Reading a minibinder's interface with a Mycena MYND protein

The target is a MYND-type domain-containing protein from Mycena, possibly just one domain of it. The site is a loop rich in basic residues, together with the short helix beside it.

Target: MASQLTIQVSMHGGNARTCNVFLKNPIPAQVKDNLMLLDGWAQKSVMGIGFDMKHSQRWPCEICEEPARDVLFDPRPSLQPENPIVMLDIHHLCEARSGPCHTAVHESVRHRALAMGIPAPPPLPPASKSPEKSQMSPATGSSCAKCQRESTSEDRKMMRCSRCKLTRYCSVDCHAEDWARHGKTCKMIQSVTWSGFPDPTSTKQNEITFGMPGAFK

Starting binder: SKYIYFHVIWSFKEGGETFVAKFDFENKDGDVKAVLKITETKDGKETSTTINFDSDDFKDIDANSPSEVVEYIENILKEKYPDGVDDADIEIGP

This is the structural model for those sequences.
């Protein structure tokens, strides 16, 4: 029996933005010999990382490219005793549940699963023409993982946890206050690999943002 | 008693050269020890400068406020690297 669960994350946003995150989580002794207990524990481990994945970058929505405000998980577990793995796709989306961007990605995930002959999530109900409106939108992925305030060009730079290289905070205080929650995910992260985002260490050059669907076929 | 420990890392470019500035800060009941190490990479070669700080260096700010300490150090960096620090990639810990 392997001693650690591997979680291989692929995060997706619009404009060809991606991030690969490799995580390892030690398997508790009490679940090692029971596949049902292992599956439940692995599912909880996966579900616990979402806030750190959301609050990691200025993610554009995968569909409409507006600032992302939600994440959709597409886990594919393979819990072999000698090599337990969860492959996890995470989609950054502008809308909370039941919006058109969320629906589009959910249907894409569902169609892929059916084509591969693996279990697919159930179809979503048809979207309402008059969806329930919230007076307050969820925070964007560019916001601080603790206080959820967004940076502005004038007053606040976001800072990244130096240990995991993923989760972002507006201050040392927010990072310290969030440690009880964040530390659980932080300790699992082995590597973070960004692609498609502008290089923050480049001098001010003409950076092209591939912001519109179909702009570059 | 109060114990404050953190670090901040600025990664930036200035004049075509790559810099990494790491600031380590410790304040144990008013006994401040801090270090700023600036590493330049030029043609694959690294050179470093180290600045040590003590309690007297922070006498005009609140050394129990990590935000004030970080702002103070960032202003020192901005004076030396006025173009690059504003666009720095910033990391924090412990």
């Amino acid at each position: 029996m392997a001693s650690q669960l591997t979680i291989q994350v692929s995060m997706h946003g619009g404009n060809a933005r991606t991030c690969n995150v490799f995580l390892k989580n030690p398997i508790p002794a009490q679940v090692k010999d029971n596949l049902m207990l292992l599956d439940g524990w692995a599912q909880k481990s996966v579900m616990g990382i979402g806030f750190d994945m959301k609050h990691s970058q200025r993610w554009p929505c995968e569909i409409c490219e507006e600032p992302a405000r939600d994440v959709l998980f597409d886990p594919r577990p393979s819990l072999q005793p000698e090599n337990p793995i969860v492959m996890l796709d995470i989609h950054h989306l502008c809308e909370a549940r039941s919006g058109p961007c969320h629906t589009a990605v959910h249907e894409s995930v569902r169609h892929r699963a059916l084509a591969m002959g693996i279990p697919a999530p159930p179809p979503l109900p048809p979207a309402s023409k008059s969806p329930e409106k919230s007076q307050m939108s969820p925070a964007t992925g560019s916001s601080c993982a603790k206080c959820q305030r967004e940076s502005t060009s004038e007053d606040r730079k976001m800072m990244r946890c130096s240990r995991c290289k993923l989760t972002r905070y507006c201050s040392v205080d927010c990072h310290a206050e969030d440690w009880a929650r964040h530390g659980k995910t932080c300790k699992m992260i082995q590597s973070v690999t960004w692609s498609g985002f502008p290089d923050p260490t480049s001098t001010k050059q003409n950076e092209i943002t591939f912001g519109m669907p179909g702009a570059f076929k | 008693s109060k114990y404050i420990y953190f670090h901040v890392i600025w990664s930036f470019k200035e004049g075509g050269e790559t810099f990494v500035a790491k600031f380590d800060f410790e304040n144990k009941d008013g006994d401040v020890k801090a270090v700023l190490k600036i590493t330049e990479t030029k043609d694959g070669k690294e050179t470093s400068t180290t600045i040590n700080f003590d309690s007297d260096d922070f006498k005009d700010i609140d050394a129990n406020s990590p935000s004030e300490v970080v702002e103070y150090i960032e202003n020192i960096l901005k004076e030396k690297y006025p173009d690059g620090v504003d666009d720095a990639d910033i990391e924090i810990g412990p």

Every structure here, and every gain, loss or tie, is computed rather than measured. Each variant is compared with the parent sequence, the best design so far. Edits are always to the 94-residue binder, and residues numbered above 94 are always the target's.

1. Q: P94, at the binder's tip, grazes target S162, R163 and H175, while K13 and D24 make no steady contact. Do K13R, D24E and P94T reduce affinity? A: No, predicted affinity increases, and this becomes the parent sequence. T94 hydrogen-bonds to H175 and packs against it and A176. R13 and E24 stay out of contact, so threonine's hydroxyl is a plausible cause, though it is not isolated.

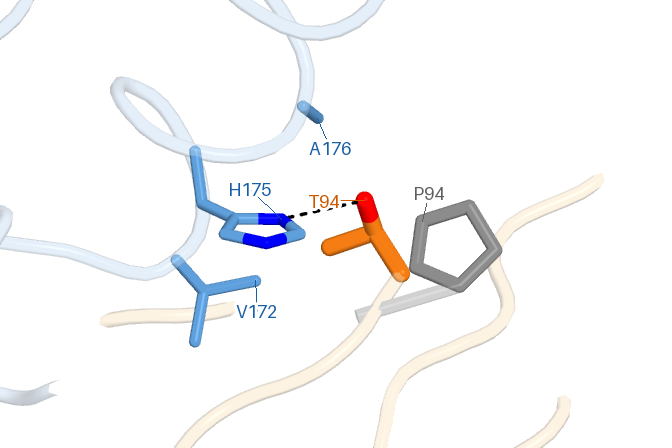
P94T beside target V172, H175 and A176, with the old side chain gray, the new one orange and target residues blue. Dashes in these pictures mark polar contacts in a single prediction; the discussion ignores those that don't recur across predictions.

2. Q: P66, in the binder's helix, rests on target V172 and D173. Which way does P66D move binding? A: Downward: predicted binding deteriorates. D66 keeps V172 and hydrogen-bonds to the D173 backbone, but the neighbouring negative charges probably repel.

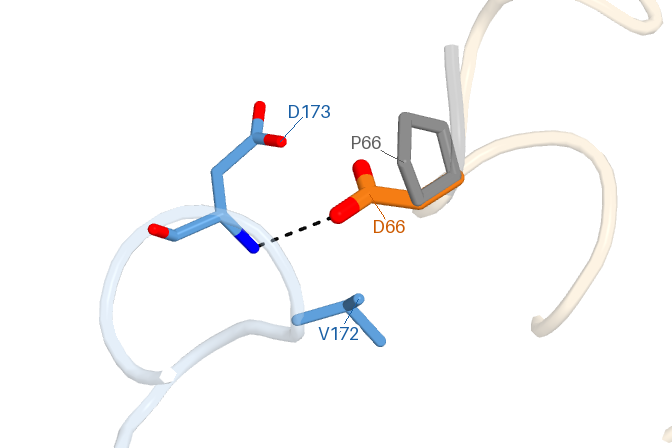
P66D with target V172 and D173.

3. Q: In strand 5, I90 touches target M159, and I92 touches M159, Y169, V172 and H175. Their backbones pair with the target's loop, while R13 and G15 lack steady contacts. Do R13S, G15D, I90F and I92F damage the interface? A: Yes, predicted binding suffers badly, and no reliable pose emerges. The rings may be too bulky for the paired strand.

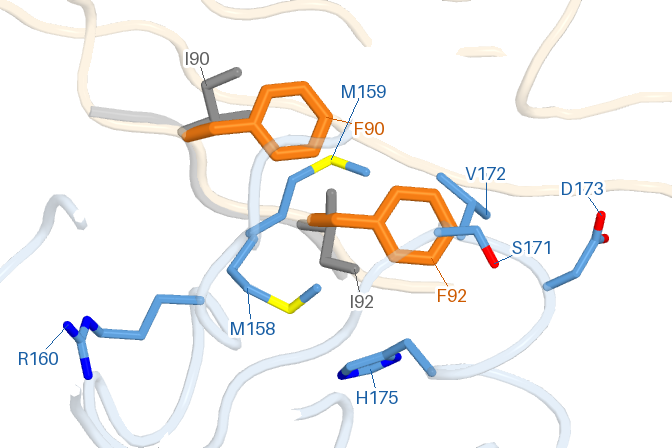
I90F and I92F, laid onto the earlier pose, near target M159, R160, V172 and H175.

4. Q: V70, in the helix, only brushes target V172. Does V70E favour or disfavour binding? A: Neither, by prediction. E70 forms a salt bridge with R156 and packs on M159 and V172, but the pose shifts and P66 loses D173, perhaps cancelling the gain.

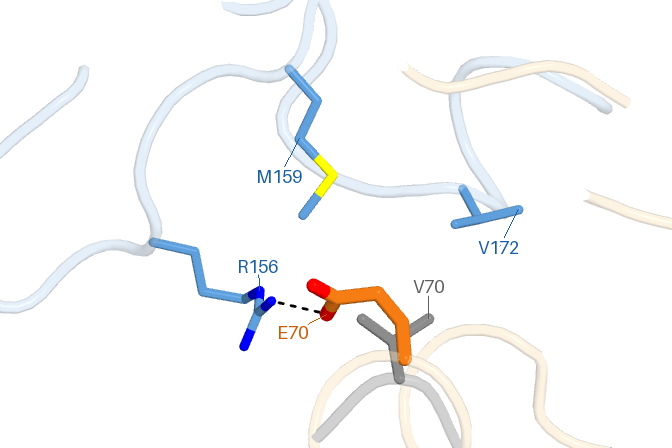
V70E with target R156, M159 and V172.

5. Q: H7, in strand 1, packs against and hydrogen-bonds to target S162. If the parent sequence acquires H7Y, where does binding go? A: Probably nowhere; the prediction stays flat. Tyrosine keeps both interactions, so another polar ring seems to serve equally well.

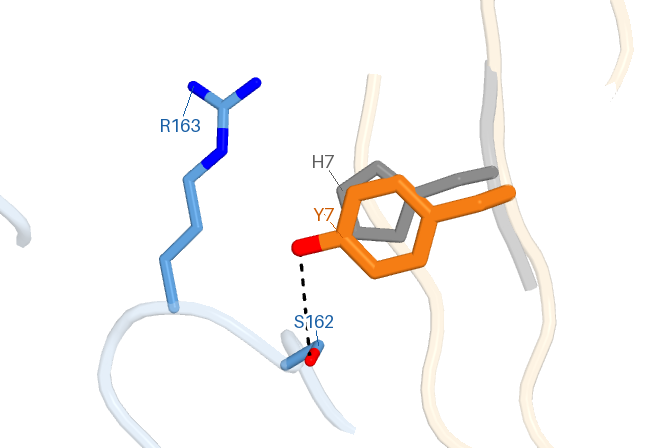
H7Y with target S162 and R163.

6. Q: H7 contacts target S162, while S11 and E40 have no steady partner. True or false: the H7W, S11I, E40Y variant binds about as well as the parent sequence? A: True, as modelled. W7 keeps the S162 hydrogen bond and reaches R163, I11 grazes S202, and Y40 stays clear. Position 7 apparently has room for a larger ring.

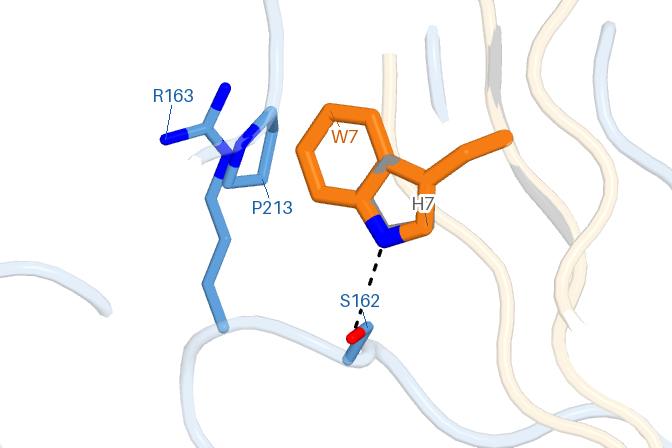
H7W with target S162, R163 and P213, the old binder laid onto the new pose.

7. Q: Of H7, I9, E46 and V85, only H7 steadily touches the target, at S162. Do H7Q, I9V, E46H and V85L reduce affinity? A: Yes, predicted affinity decreases. Q7 loses S162, and Q7, V9 and L85 make only glancing contacts. Losing the ring may matter, though the other edits could share the blame.

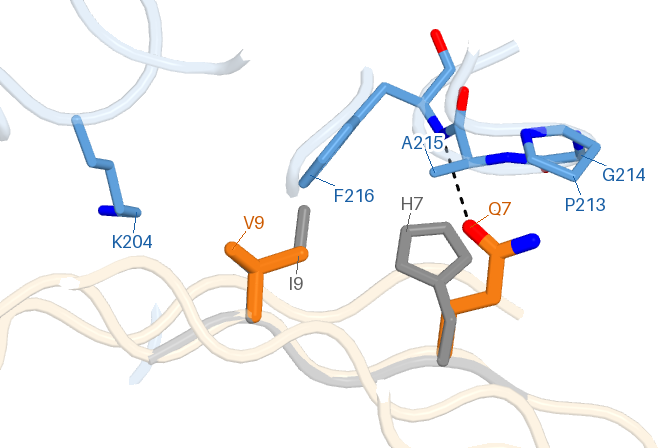
H7Q and I9V near target A215 and F216, the old binder laid onto the new pose.

8. Q: E91, in strand 5, packs on target S162 and forms a salt bridge with K165. Which way does E91D move binding? A: Upward: predicted binding improves, and D91 is carried forward. It bridges to R160 as well as K165. The shorter side chain probably holds its charge where both can reach it.

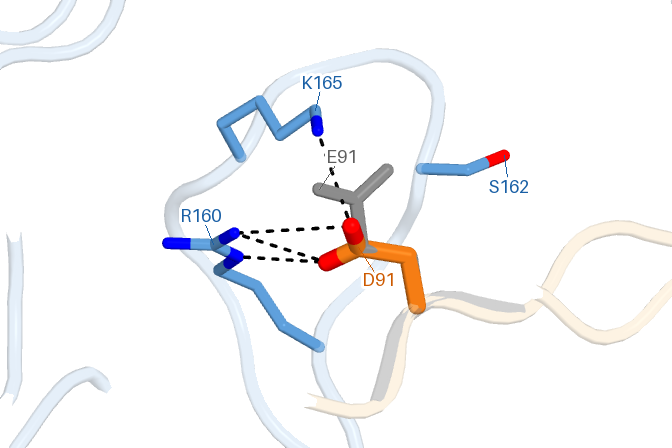
E91D with target R160, S162 and K165, the old binder laid onto the new pose.

9. Q: H7 holds target S162, D91 bridges R160 and K165, T94 holds H175, and S11 is free. Do H7S, S11N, D91E and T94M harm the interface? A: Yes, predicted binding falls sharply. S7 loses contact, E91 loses the R160 bridge, and M94 reaches W179 but gives up the H175 hydrogen bond. These polar losses likely add up.

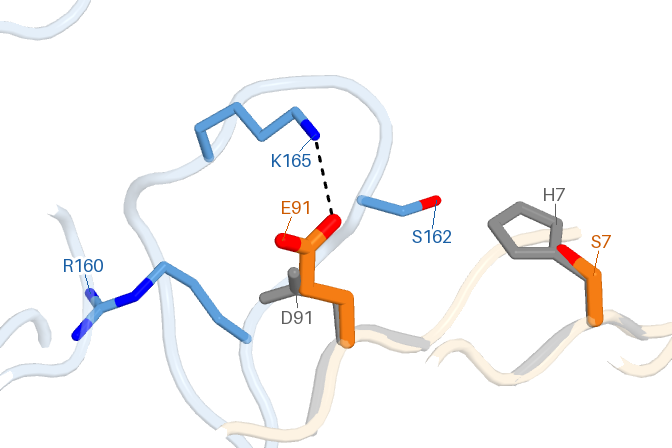
D91E and H7S near target R160, S162 and K165, the old binder laid onto the new pose.

10. Q: In strand 2, K22 lies against target F210 and F25 grazes F216; D60 and E74 have no steady contact. Do K22I, F25W, D60N and E74R favour or disfavour binding? A: They favour it in the prediction, and all are kept. I22 brushes E207 and I208, W25 and N60 stay clear, and R74 packs on R156 despite their like charges, none of which explains much. The gain may be indirect: in the shifted pose, binder E24 hydrogen-bonds to T209 and the F210 backbone.

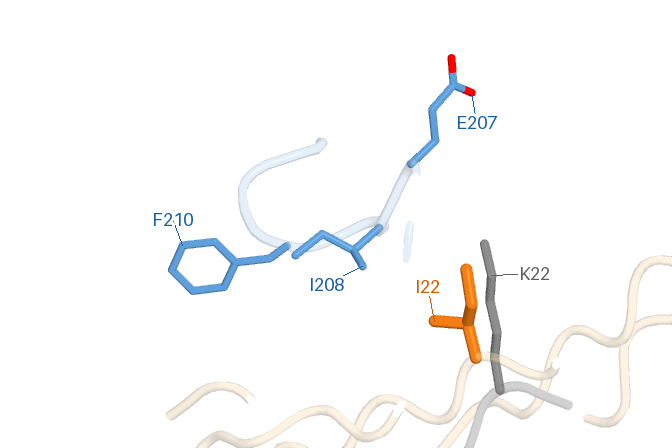
K22I with target E207, I208 and F210.

11. Q: E24 holds target T209 and F210, I90 touches M159, D91 bridges R160 and K165, and T39 is free. Where would E24D, T39R, I90L and D91E take binding? A: Downward, the prediction says. L90 keeps isoleucine's contacts and R39 meets F210, but D24 loses the hydrogen bonds and E91 the R160 bridge. Side-chain length seems to matter for both acids.

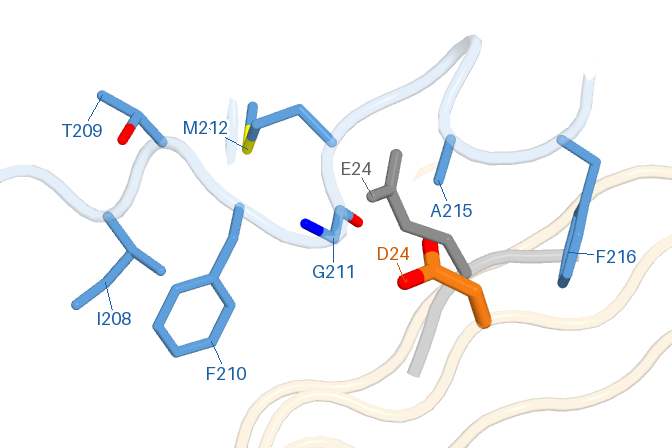
E24D near target T209, F210 and F216.

12. Q: E24 holds target T209 and F210, R74 sits against R156, and W25 is free. True or false: the E24W, W25V, R74E variant binds about as well as the parent sequence? A: False; it is predicted to bind far worse. W24 packs on M212 and F216, V25 grazes F216, and E74 loses contact. Removing the like-charge pair is no rescue, perhaps because glutamate's hydrogen bonds are gone.

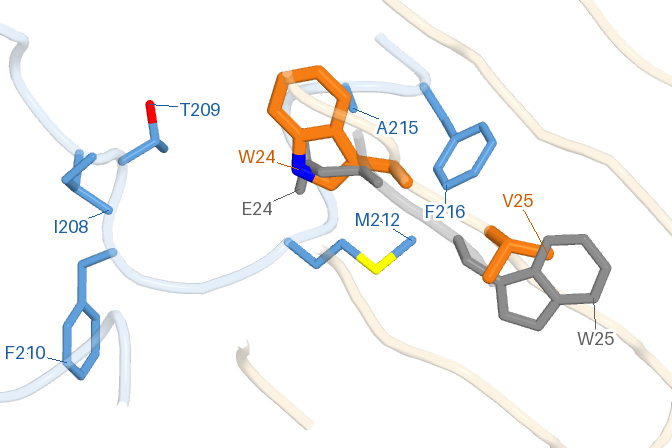
E24W and W25V near target T209, F210, M212 and F216.

13. Q: D91 bridges target R160 and K165, I92 nestles against M159, V172 and H175, and V35 is free. Do V35W, D91Q and I92W reduce affinity? A: Yes, predicted affinity drops steeply, with no dependable pose. Lost charge at 91 and bulk at 92 are both suspects, and W35 could disturb the fold.

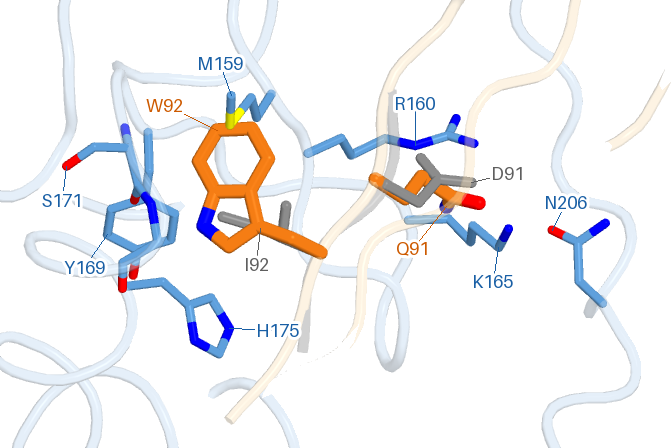
I92W and D91Q, laid onto the earlier pose, near target M159, R160, K165 and V172.

14. Q: D91 pairs with target R160 and K165. Which way does D91R move binding? A: Far downward, as computed. R91 merely grazes target L72, H106 and L124. The basic pair probably repels arginine, and this lone edit shows how much rests on position 91.

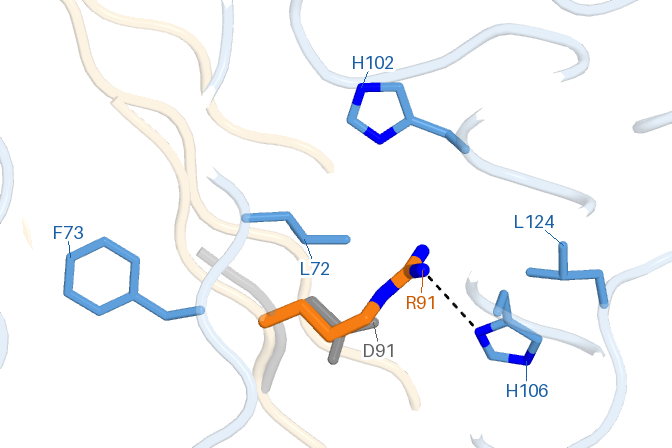
D91R near target L72, H106 and L124, the old binder laid onto the new pose.

15. Q: F6 packs on target V172, E71 bridges R156, and D91 bridges R160 and K165. Do F6A, E71F and D91L damage the interface? A: Yes, predicted binding suffers greatly, and the pose changes. A6 loses contact, F71 lands on target G40 and K44, and L91 on target L72, D74 and H106. Without the acids and the ring, the original site presumably offers too little.

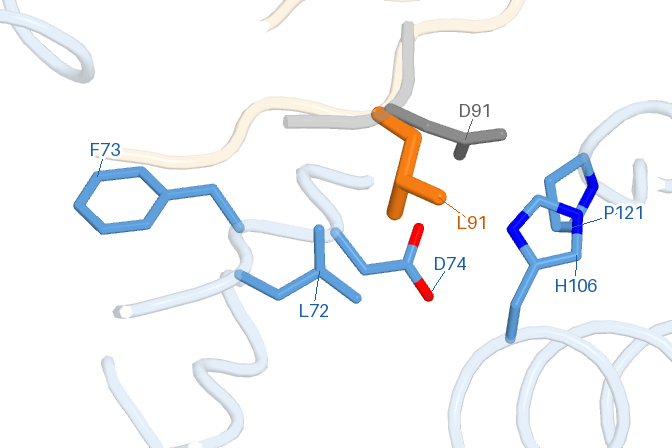
D91L near target L72, D74 and H106, the old binder laid onto the new pose.

16. Q: F6 packs on target V172 and I9 on N206, while G93 skims S162, R163 and H175. Do F6H, I9K and G93E favour or disfavour binding? A: They strongly disfavour predicted binding, leaving no trustworthy pose. Polar replacements may weaken strand 1's packing, or glutamate may not fit where glycine sat.

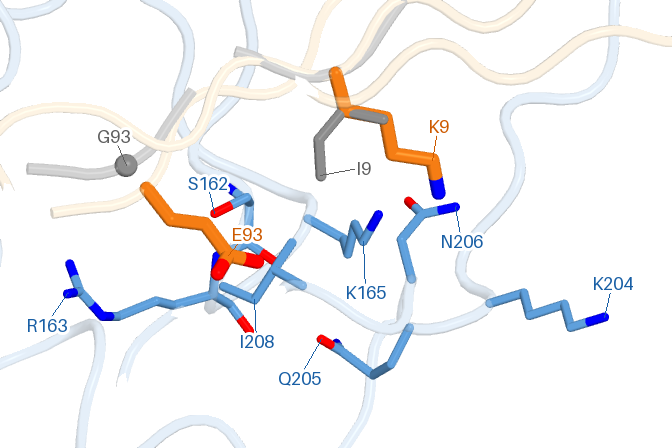
G93E and I9K, laid onto the earlier pose, near target S162, R163 and N206.

17. Q: Y5 brushes target F210 and F216, D89 bridges K157, D91 bridges R160 and K165, and A34 is free. Where would Y5A, A34M, D89E and D91E take binding? A: Downward, by prediction. E89 takes over the R160 bridge from position 91 and leaves K157, A5 loses contact, and binder E24 loses its T209 hydrogen bonds. The longer acids seem to match these charges less well.

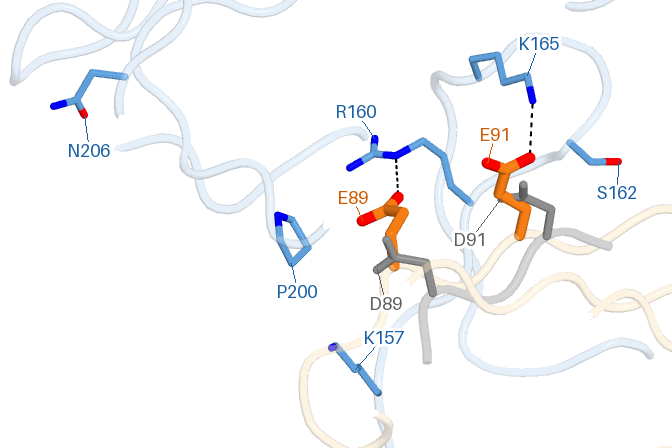
D89E and D91E near target K157, R160 and K165.

The best design is variant 10, which carries K13R, K22I, D24E, F25W, D60N, E74R, E91D and P94T. It is predicted to bind far better than the start, with a confidently modelled interface.

Final binder: SKYIYFHVIWSFREGGETFVAIFEWENKDGDVKAVLKITETKDGKETSTTINFDSDDFKNIDANSPSEVVEYIRNILKEKYPDGVDDADIDIGT

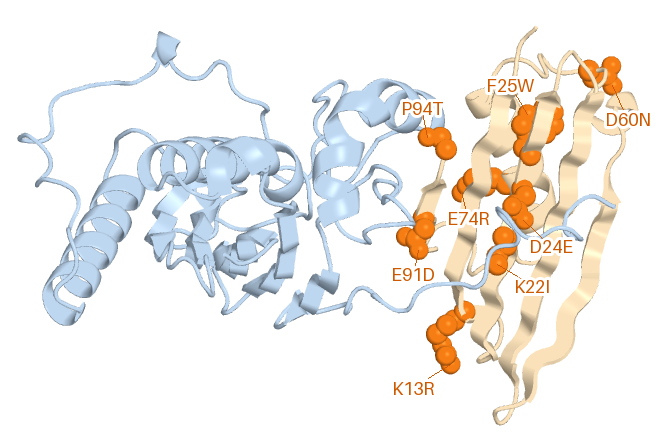
The final complex, target pale blue and binder pale orange, with side chains that differ from the start as orange spheres.

So what does this target want? The predictions favour a binder strand whose backbone pairs with target R160 and S162, with aliphatic side chains at 90 and 92 against M159 and V172. Between them belongs aspartate at 91, meeting R160 and K165, which is the best-isolated lesson here.

Around that core, the favoured design has F6 and P66 on target V172, a hydrogen-bonding ring at 7 for S162, and threonine at 94 for H175. Glutamate at 24 reaches T209 and F210, and acids at 71 and 89 meet R156 and K157. Most of this evidence comes from grouped edits, so it is less certain.

The predictions argue against a positive charge or a longer acid at 91, and against aspartate at 66 beside target D173. More tentatively, they disfavour aromatic bulk at 90 and 92 and replacing F6 or E24.